# Editing a nanobody against a Campylobacter conserved domain protein

The target is a conserved domain protein from Campylobacter, and the sequence shown may be just one domain of it.

Target: MRKILILTLICTTLFGKININDASRYELMTLGKISAGQADMLINFRKNREITDVTDLRVITGFEKYDTEILEKNFDFSPKAVQEIPKKT

Starting nanobody: EVQLVESGGGLVQAGGSLRLSCAASGSITNILYSRWYRQAPGKQRELVASIFSDGYTHYVDSVKGRFTISRDNAENTLYLQMNSLKPEDTAVYYCWDLSYDGTLRDYWGQGTQVTVSS

The predicted pose of the binder on its target:
């Protein structure tokens, strides 16, 4: 138990918060305090569209009344990749 | 295919104002939310402001109180009113829309240069 707690604390404090786009279903539910259904909807959203700001959550089904501060507190919303305008061909 | 087109950029003295406009070349149905982004030379693109279909707005801290995002639904035009401009606001500004018609689709503008001289 103590080893698991220390490793978890070191991971979150030394490497920063888990990026919202990398978080597992379990991490979303436990750290984000959301239901399995909400976690599944969030994961489905991010499959084809990176979440780059907490305000993206406003359009995900099941998050209409969610207190986004909980996810902001526990997850990193910074973009993982440079966002470039798609070049038209 | 629908394109977004920004206008209103230019050179302005520090403390001045500019109003950016973003119009679509055609119809975009069911816009969920719109944003302005900016990219300064050598930096990653950053979010500036968002406006949602219910009128909710959000701003990055560095522009709060100085910039106002708005949308004219009758004209399908997105605006960014920029007041009290600073040299650090110098960037290419891009508009962006996300729509849903059974599929999520995003649309980008080509960008408009804003240069703030001291």
């Amino acid at each position: 138990m103590r080893k698991i707690l220390i490793l978890t604390l070191i991971c979150t404090t030394l490497f920063g918060k888990i990026n919202i786009n990398d978080a597992s279903r379990y991490e979303l539910m436990t750290l984000g305090k959301i239901s399995a259904g909400q976690a599944d909807m969030l994961i489905n959203f991010r499959k084809n569209r990176e979440i780059t700001d907490v305000t993206d959550l406003r359009v995900i089904t099941g998050f209409e009344k969610y207190d986004t501060e909980i996810l902001e507190k526990n997850f990193d919303f910074s973009p993982k990749a440079v966002q470039e305008i798609p070049k038209k061909t | 295919e629908v394109q977004l087109v920004e206008s209103g950029g230019g050179l302005v003295q520090a403390g001045g104002s500019l109003r950016l406009s973003c119009a679509a070349s055609g119809s975009i149905t069911n816009i969920l939310y719109s944003r302005w982004y900016r990219q300064a030379p050598g930096k990653q693109r950053e979010l500036v402001a968002s406006i949602f279909s219910d009128g909710y707005t959000h701003y990055v801290d560095s522009v709060k109180g100085r910039f106002t995002i708005s949308r004219d639904n009758a004209e399908n035009t997105l605006y960014l009113q920029m007041n009290s401009l600073k040299p650090e606001d110098t960037a290419v500004y891009y508009c962006w829309d996300l729509s849903y018609d059974g599929t999520l689709r995003d649309y980008w503008g080509q960008g408009t240069q804003v240069t703030v001289s001291s």

The site combines helical residues, including target F45, T55, D56, R58 and V59, with loop residues such as target R49, T52, D53 and the stretch from P79 to P86.

All structures and binding outcomes here are computed, and none has been measured. Each step edits the best design so far, called the reference. Numbering runs sequentially along each chain, without an antibody scheme, and residues belong to the nanobody unless marked as the target's.

## Step 1: S99T, T103G, L104Y, R105V

What happens when these four CDR3 positions change together? The design ranks higher and becomes the reference.

L104 rests against target F45. Tyrosine keeps that packing and adds hydrogen bonds, through its own backbone to target R49 and also to the backbone of target V59. Positions 99, 103 and 105 make little or no contact before or after. Elsewhere, R35 and Y37 gain hydrogen bonds to target T52, and L98 reaches target F45. A ring that both packs and hydrogen-bonds plausibly helps, though the edits share the credit.

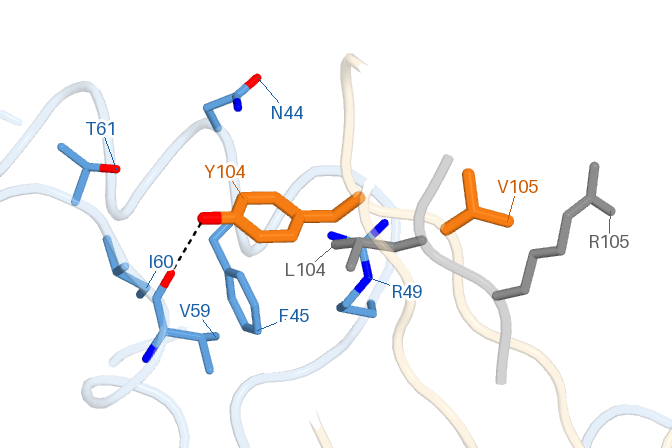
L104Y and R105V near target F45, R49 and V59, with old side chains gray, new ones orange and target residues blue. The close-ups each come from a single predicted structure, whose polar contacts are dashed; the text follows the consensus of the predictions, so the two can differ.

## Step 2: F52Y, H58R, V105R

How does the design respond to two CDR2 edits and arginine's return at 105? It ranks far lower, and the reference stays.

In the reference, F52 lies against target T55, R58 and V59, and H58 against target T55. A new hydroxyl or positive charge could disturb that surface, but the variant has no reliable pose to inspect.

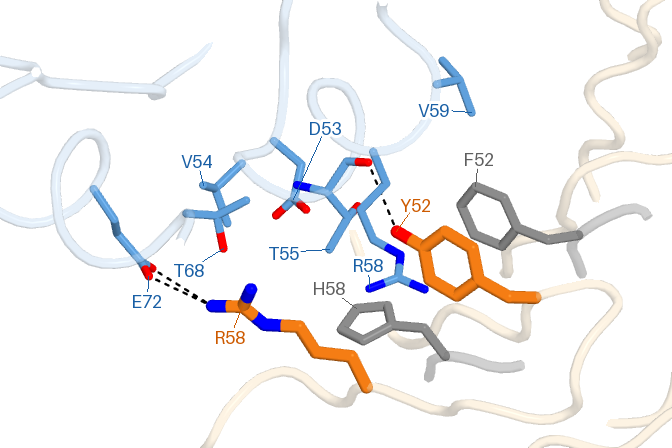
F52Y and H58R beside target T55, R58 and V59.

## Step 3: F52W, D54G, Y104I, V105D

Where do paired edits in CDR2 and CDR3 lead? Predicted binding is greatly reduced, and the edits are dropped.

The model cannot place this variant with confidence. Glycine cannot keep D54's salt bridge to target R58, isoleucine lacks the ring and hydroxyl of Y104, and tryptophan adds bulk at 52. Any of these might matter.

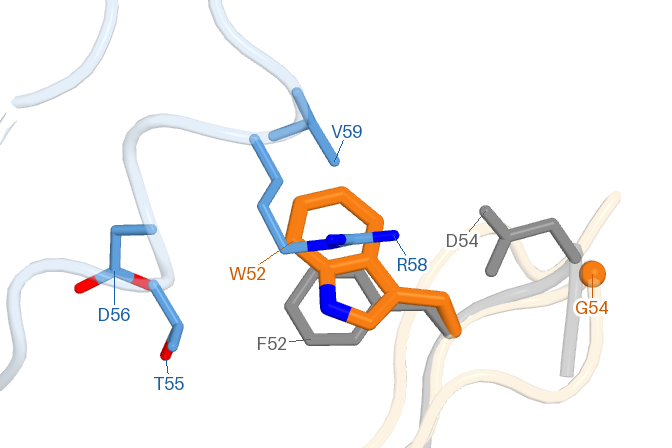
F52W and D54G near target T55, R58 and V59, with the variant laid onto the earlier design's pose.

## Step 4: I28L, Y33L

What do two leucines in CDR1 do? Predicted affinity rises, and both are carried forward.

Position 28 has no lasting contact either way. Y33 hydrogen-bonds to target D56 and packs against target D56 and V59, while leucine keeps only the contact with target V59. Meanwhile L98 reaches target V59, Q44 packs against target V82, and Q39 hydrogen-bonds to the backbone of target Q83. The smaller side chain may let the surfaces settle together, although I28L could also contribute.

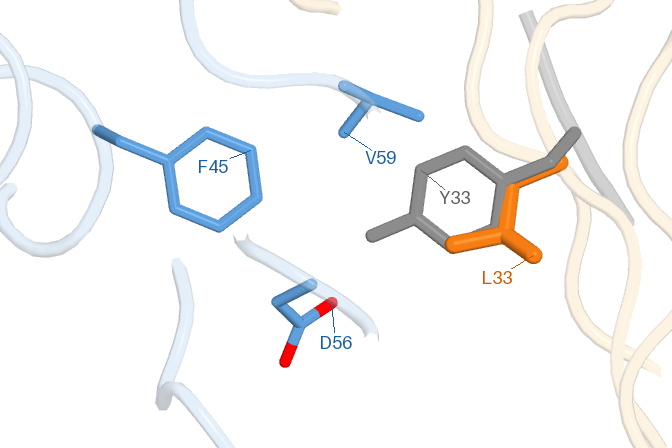
Y33L beside target F45, D56 and V59.

## Step 5: L32M, R35S, F52S

And with methionine at 32 and serines at 35 and 52? The variant ranks much worse and is set aside.

No dependable pose emerges. R35 hydrogen-bonds to target T52 and T55 and forms a salt bridge with target D56, which short, uncharged serine cannot reproduce. Serine also removes most of the packing surface at 52, while methionine replaces a leucine touching target V59.

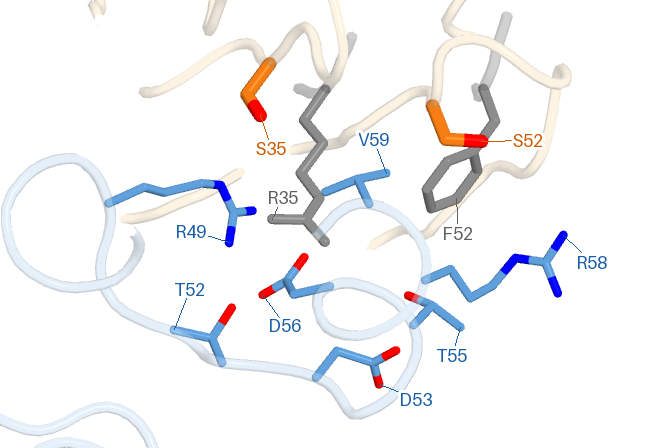
R35S and F52S near target T52, T55, D56 and R58.

## Step 6: F52E, L98Q, Y104S

How do smaller or more polar side chains fare in CDR2 and CDR3? Predicted affinity falls sharply, leaving the reference in place.

L98 and Y104 both cover target F45 and V59, and F52 also touches target V59. Losing so much nonpolar surface is a likely cost, though the uncertain pose leaves this an inference.

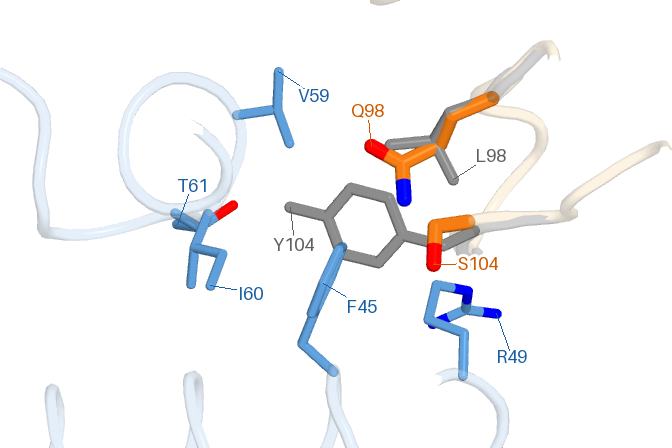
Y104S and L98Q near target F45, R49 and V59, with the variant laid onto the earlier design's pose.

## Step 7: F52L, Y56R, V105P

What follows from exchanging two CDR2 aromatics and putting proline in CDR3? The design ranks far lower and is not kept.

Y56 packs against target R58, so arginine there could bring like charges together. Proline constrains the backbone next to Y104, and leucine offers less surface than F52. With no trustworthy pose, these effects cannot be separated.

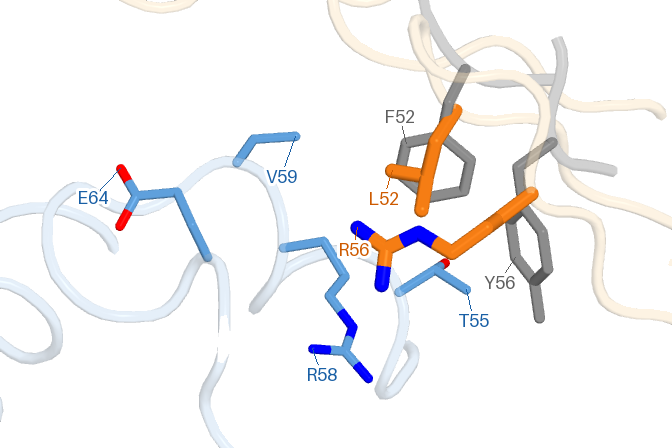
F52L and Y56R near target T55, R58 and V59.

## Step 8: T29S, H58R, G103N

What about one edit in each CDR? Predicted binding is strongly reduced, so the reference stands.

Only H58 has a steady contact to lose, against target T55, and the variant's placement is uncertain. Replacing G103 might restrict the shape of CDR3, but the contacts do not explain the result.

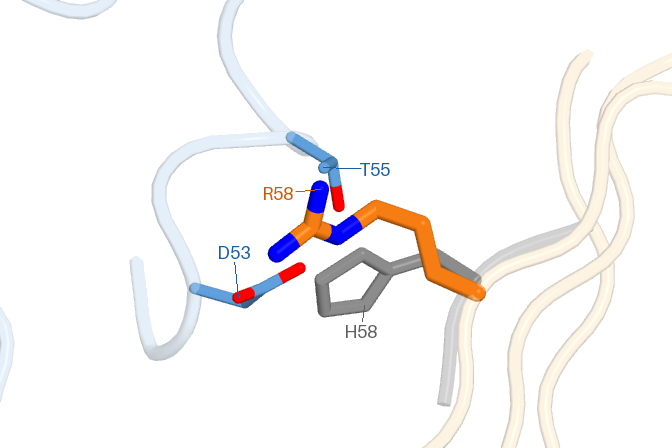
H58R beside target D53 and T55.

## Step 9: R35K, F52L, D101T

What comes of lysine at 35, leucine at 52 and threonine at 101? The design ranks far higher and takes over as the reference.

Lysine gives up arginine's hydrogen bond to target T55, keeps the one to target T52, and forms salt bridges with target D53 as well as D56. Its compact charged tip seems suited to this acidic pair. L52 retains packing on target T55 and R58 but leaves target V59. Position 101 makes no steady contact.

Nearby, L33 extends onto target T55 and D56, while H58 leaves target T55. In the framework, Q44 shifts its hydrogen bond from the backbone of target P79 to that of K80, and Q39 loses its bond to target Q83. No single edit can claim the gain, but F52L, also present in step 7, is evidently acceptable in this company.

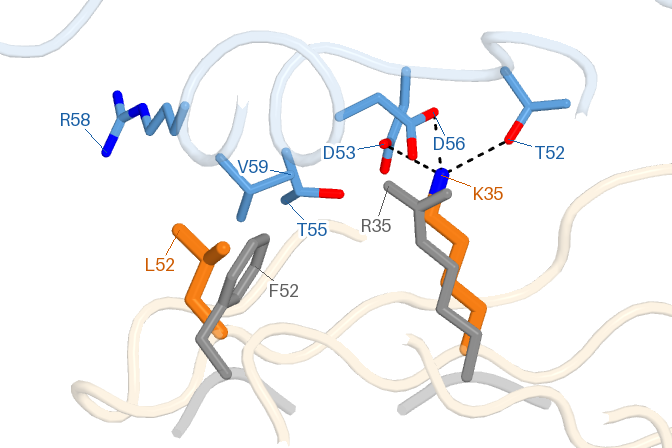
R35K and F52L near target T52, D53, T55, D56 and R58.

## Step 10: S50T, L98I

How much do two conservative edits, in CDR2 and CDR3, matter? Predicted affinity falls steeply, and neither is retained.

Threonine keeps S50's hydrogen bond to target D53 but loses its packing on target T55. Isoleucine still touches target F45 and adds target R49. Elsewhere, L33 loses target T55 and D56, and K35 loses its salt bridge to target D53. Both new side chains branch close to the backbone, which may upset a tight fit.

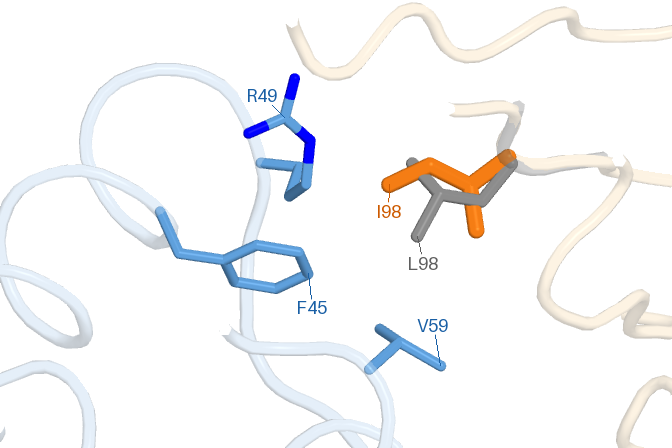
L98I beside target F45, R49 and V59.

## Step 11: L52W, Y56E

What if CDR2 gains a tryptophan and a glutamate? It ranks much worse, and the reference is unchanged.

L52 and Y56 both lie against target T55 and R58. Glutamate could in principle pair with that arginine, but it sacrifices the ring, and tryptophan may crowd the space. The model finds no convincing pose to test either idea.

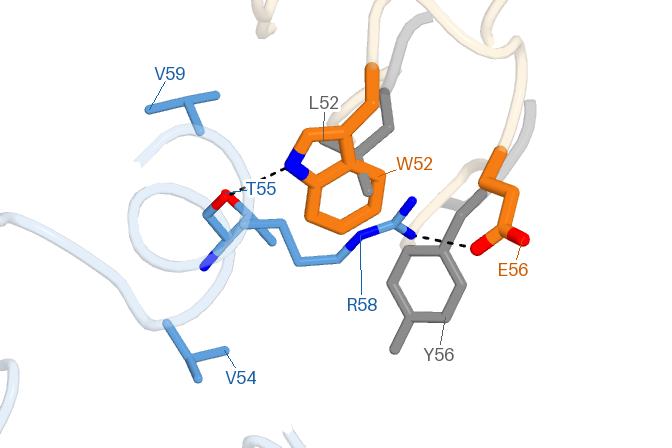
L52W and Y56E near target T55, R58 and V59.

## Step 12: S50N, Y104M

How do asparagine in CDR2 and methionine in CDR3 compare with the reference? Predicted binding is greatly reduced, and both are discarded.

Methionine preserves packing on target F45 and V59 but loses Y104's hydrogen bonds to the backbone of target V59 and T61, suggesting that packing alone is insufficient. N50 hydrogen-bonds to target D53 and T55, yet no longer packs on the latter. L33 also loses target T55, and D106 stops packing against target R49.

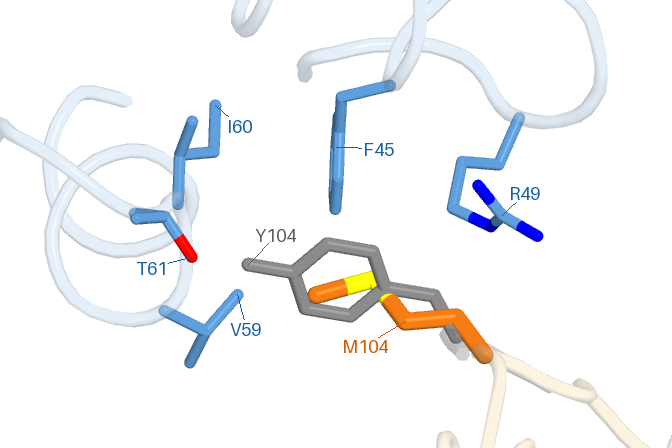
Y104M beside target F45, V59 and T61.

## Step 13: L52T, D106T

What do threonines in CDR2 and CDR3 bring? The variant ranks lower and is not adopted.

The shorter side chain at 52 touches target T55 but no longer target R58. At 106, a hydrogen bond replaces the salt bridge and packing with target R49. L47 also loses target T52, and Y104 its packing on target V59. Thinner contact with the target's arginines is a reasonable explanation.

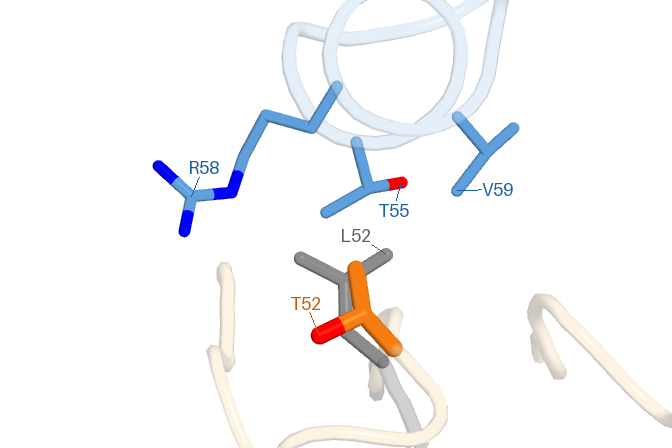
L52T beside target T55, R58 and V59.

## Step 14: S53R, H58R, T99V

What is the effect of two arginines in CDR2 and a valine in CDR3? Predicted binding is essentially unchanged, so the reference remains.

Positions 53 and 99 make no lasting contact. At 58, arginine trades histidine's hydrogen bond and packing with target D53 for packing on target V54 and T55 and a salt bridge to target E72. R45 loses its hydrogen bond to target Q83. Gains and losses appear to balance. H58R is tolerated in this setting, which cautions against blaming it alone for steps 2 and 8.

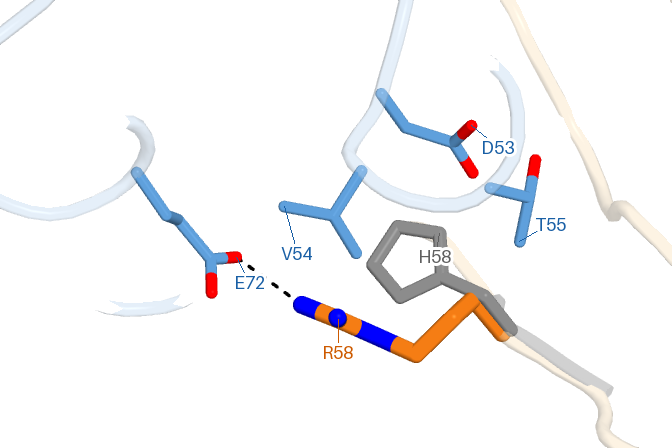
H58R near target D53, V54, T55 and E72.

## Step 15: L52H, H58Y

How does CDR2 fare with histidine at 52 and tyrosine at 58? The design ranks far worse, and the reference holds.

H52 keeps leucine's packing and adds hydrogen bonding to target T55, including its backbone. Y58 packs on target D53 and T55 but loses the hydrogen bond to target D53. Elsewhere, K35 loses its salt bridge to target D53, Y37 its bond to target T52, and L33 its contact with target T55. The new contacts seem a poor exchange for that network.

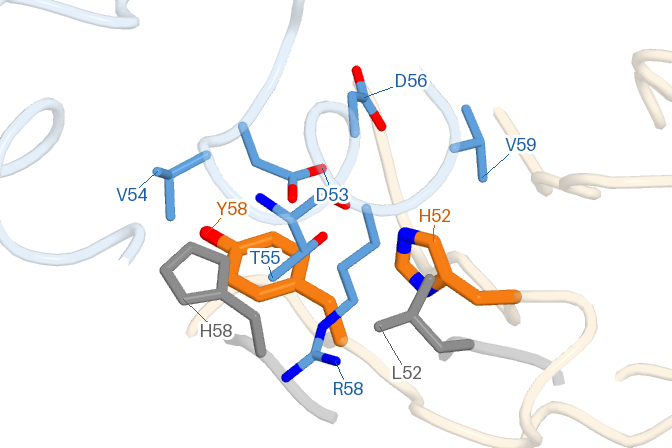
L52H and H58Y near target D53, T55 and R58.

## Step 16: L33V, L52M, L98F, Y104L

Are these hydrophobic side chains interchangeable across the three CDRs? Predicted affinity drops a long way, and the edits are left behind.

The variant has no well-defined pose. Valine shortens the reach of L33 toward target T55, D56 and V59, methionine alters the shape at 52, phenylalanine adds bulk beside target F45, and leucine removes the hydroxyl at 104. Shape probably matters as well as hydrophobicity.

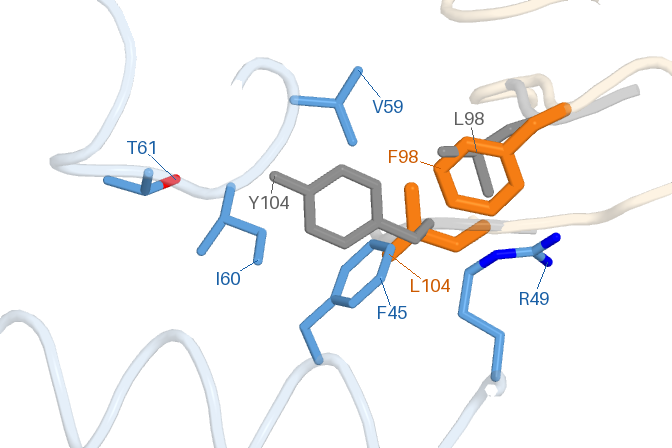
Y104L and L98F near target F45, V59 and T61.

## Step 17: L33Y, L52F, L98V

What happens when the starting aromatics return alongside valine at 98? The variant ranks much lower and is not carried forward.

Y33 regains its hydrogen bond to target D56 but packs only on target V59. F52 touches the same residues as leucine. V98 loses target F45 and only grazes target R49. K35 and Y37 gain contacts with target D53 while giving up contacts with target T52, H58 touches target T55, and Q44 loses its bond to target K80. The loss at target F45 and the shifted polar contacts may both count.

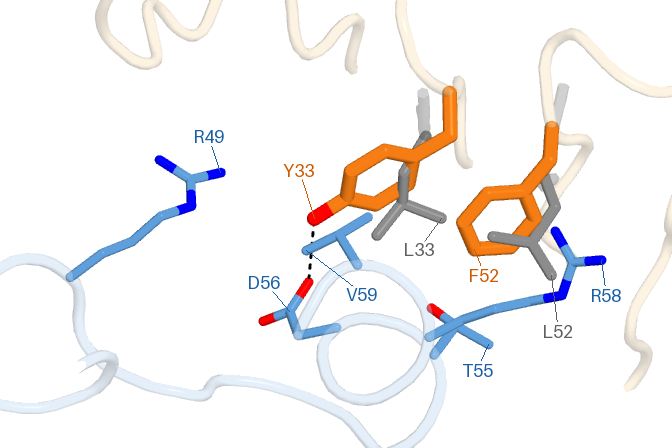
L33Y and L52F near target T55, D56, R58 and V59.

## Step 18: S50Y, L52D, H58L, D106W

Where do three CDR2 edits and a CDR3 tryptophan leave the design? Predicted binding is sharply reduced, and the reference is kept.

S50 and H58 both hydrogen-bond to target D53. Tyrosine is much bulkier than serine, leucine's side chain cannot form that bond, and D52 adds negative charge near an acidic patch. Tryptophan removes the partner charge for target R49. The pose is too uncertain to show which matters most.

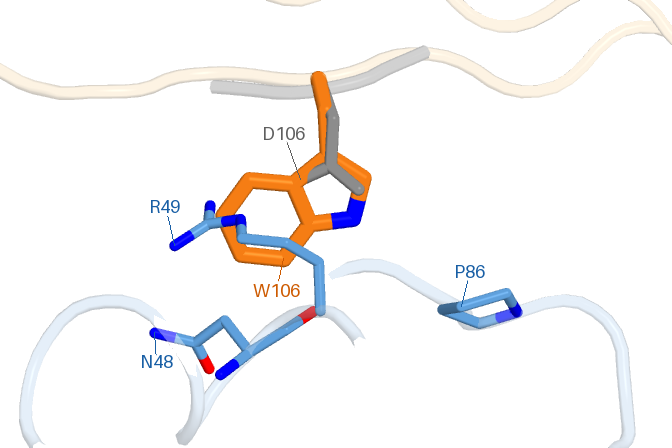
D106W near target N48, R49 and P86, with the variant laid onto the earlier design's pose.

## Step 19: L33D, S50I, L52I, Y56F

What results from aspartate in CDR1 and three nonpolar replacements in CDR2? The design ranks far lower, and the reference stays.

Again no reliable pose is found. Aspartate replaces a leucine lying against target D56 and V59, inviting charge repulsion. Isoleucine at 50 removes the hydroxyl available to target D53, while the subtler edits at 52 and 56 cannot be judged separately.

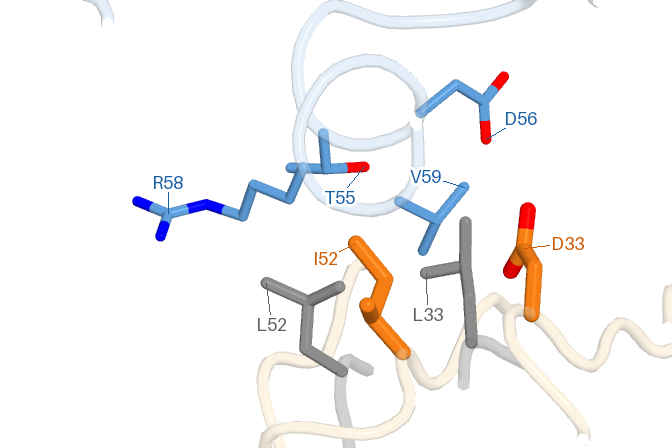
L33D and L52I near target T55, D56, R58 and V59.

## The resulting design

The best design overall comes from step 9. It ranks far higher than the start and has a confidently predicted interface. It carries I28L, Y33L, R35K, F52L, S99T, D101T, T103G, L104Y and R105V.

Final nanobody: EVQLVESGGGLVQAGGSLRLSCAASGSLTNILLSKWYRQAPGKQRELVASILSDGYTHYVDSVKGRFTISRDNAENTLYLQMNSLKPEDTAVYYCWDLTYTGGYVDYWGQGTQVTVSS

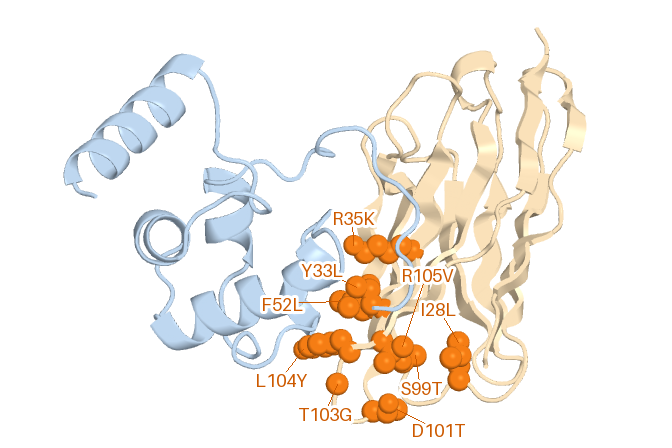
The whole final complex, with the target pale blue, the nanobody pale orange and side chains that differ from the start as orange spheres.

## What this target wants

Since every step combines edits, preferences at single positions remain inferences. Around target T52, D53 and D56, the predictions favor lysine at 35, supported by hydrogen bonds from Y37, a small serine at 50 and histidine at 58, where arginine can also be tolerated. Over target T55, R58 and V59, they favor leucines at 33 and 52 and tyrosine at 56, with L32 beside them.

At target F45, they favor leucine at 98 and tyrosine at 104, which also hydrogen-bonds to the target backbone. Aspartate at 106 complements target R49. Framework residues Q44, R45, Y94 and W108, never edited, meet the target loop from K80 to P86.

The predictions argue against combinations that enlarge position 50, put very bulky or polar groups at 52, reshape L98, replace Y104 or remove the charges at 35 and 106. Above all, they favor keeping close packing and the contacts around target D53 intact together, since a new hydrogen bond may cost more elsewhere than it brings.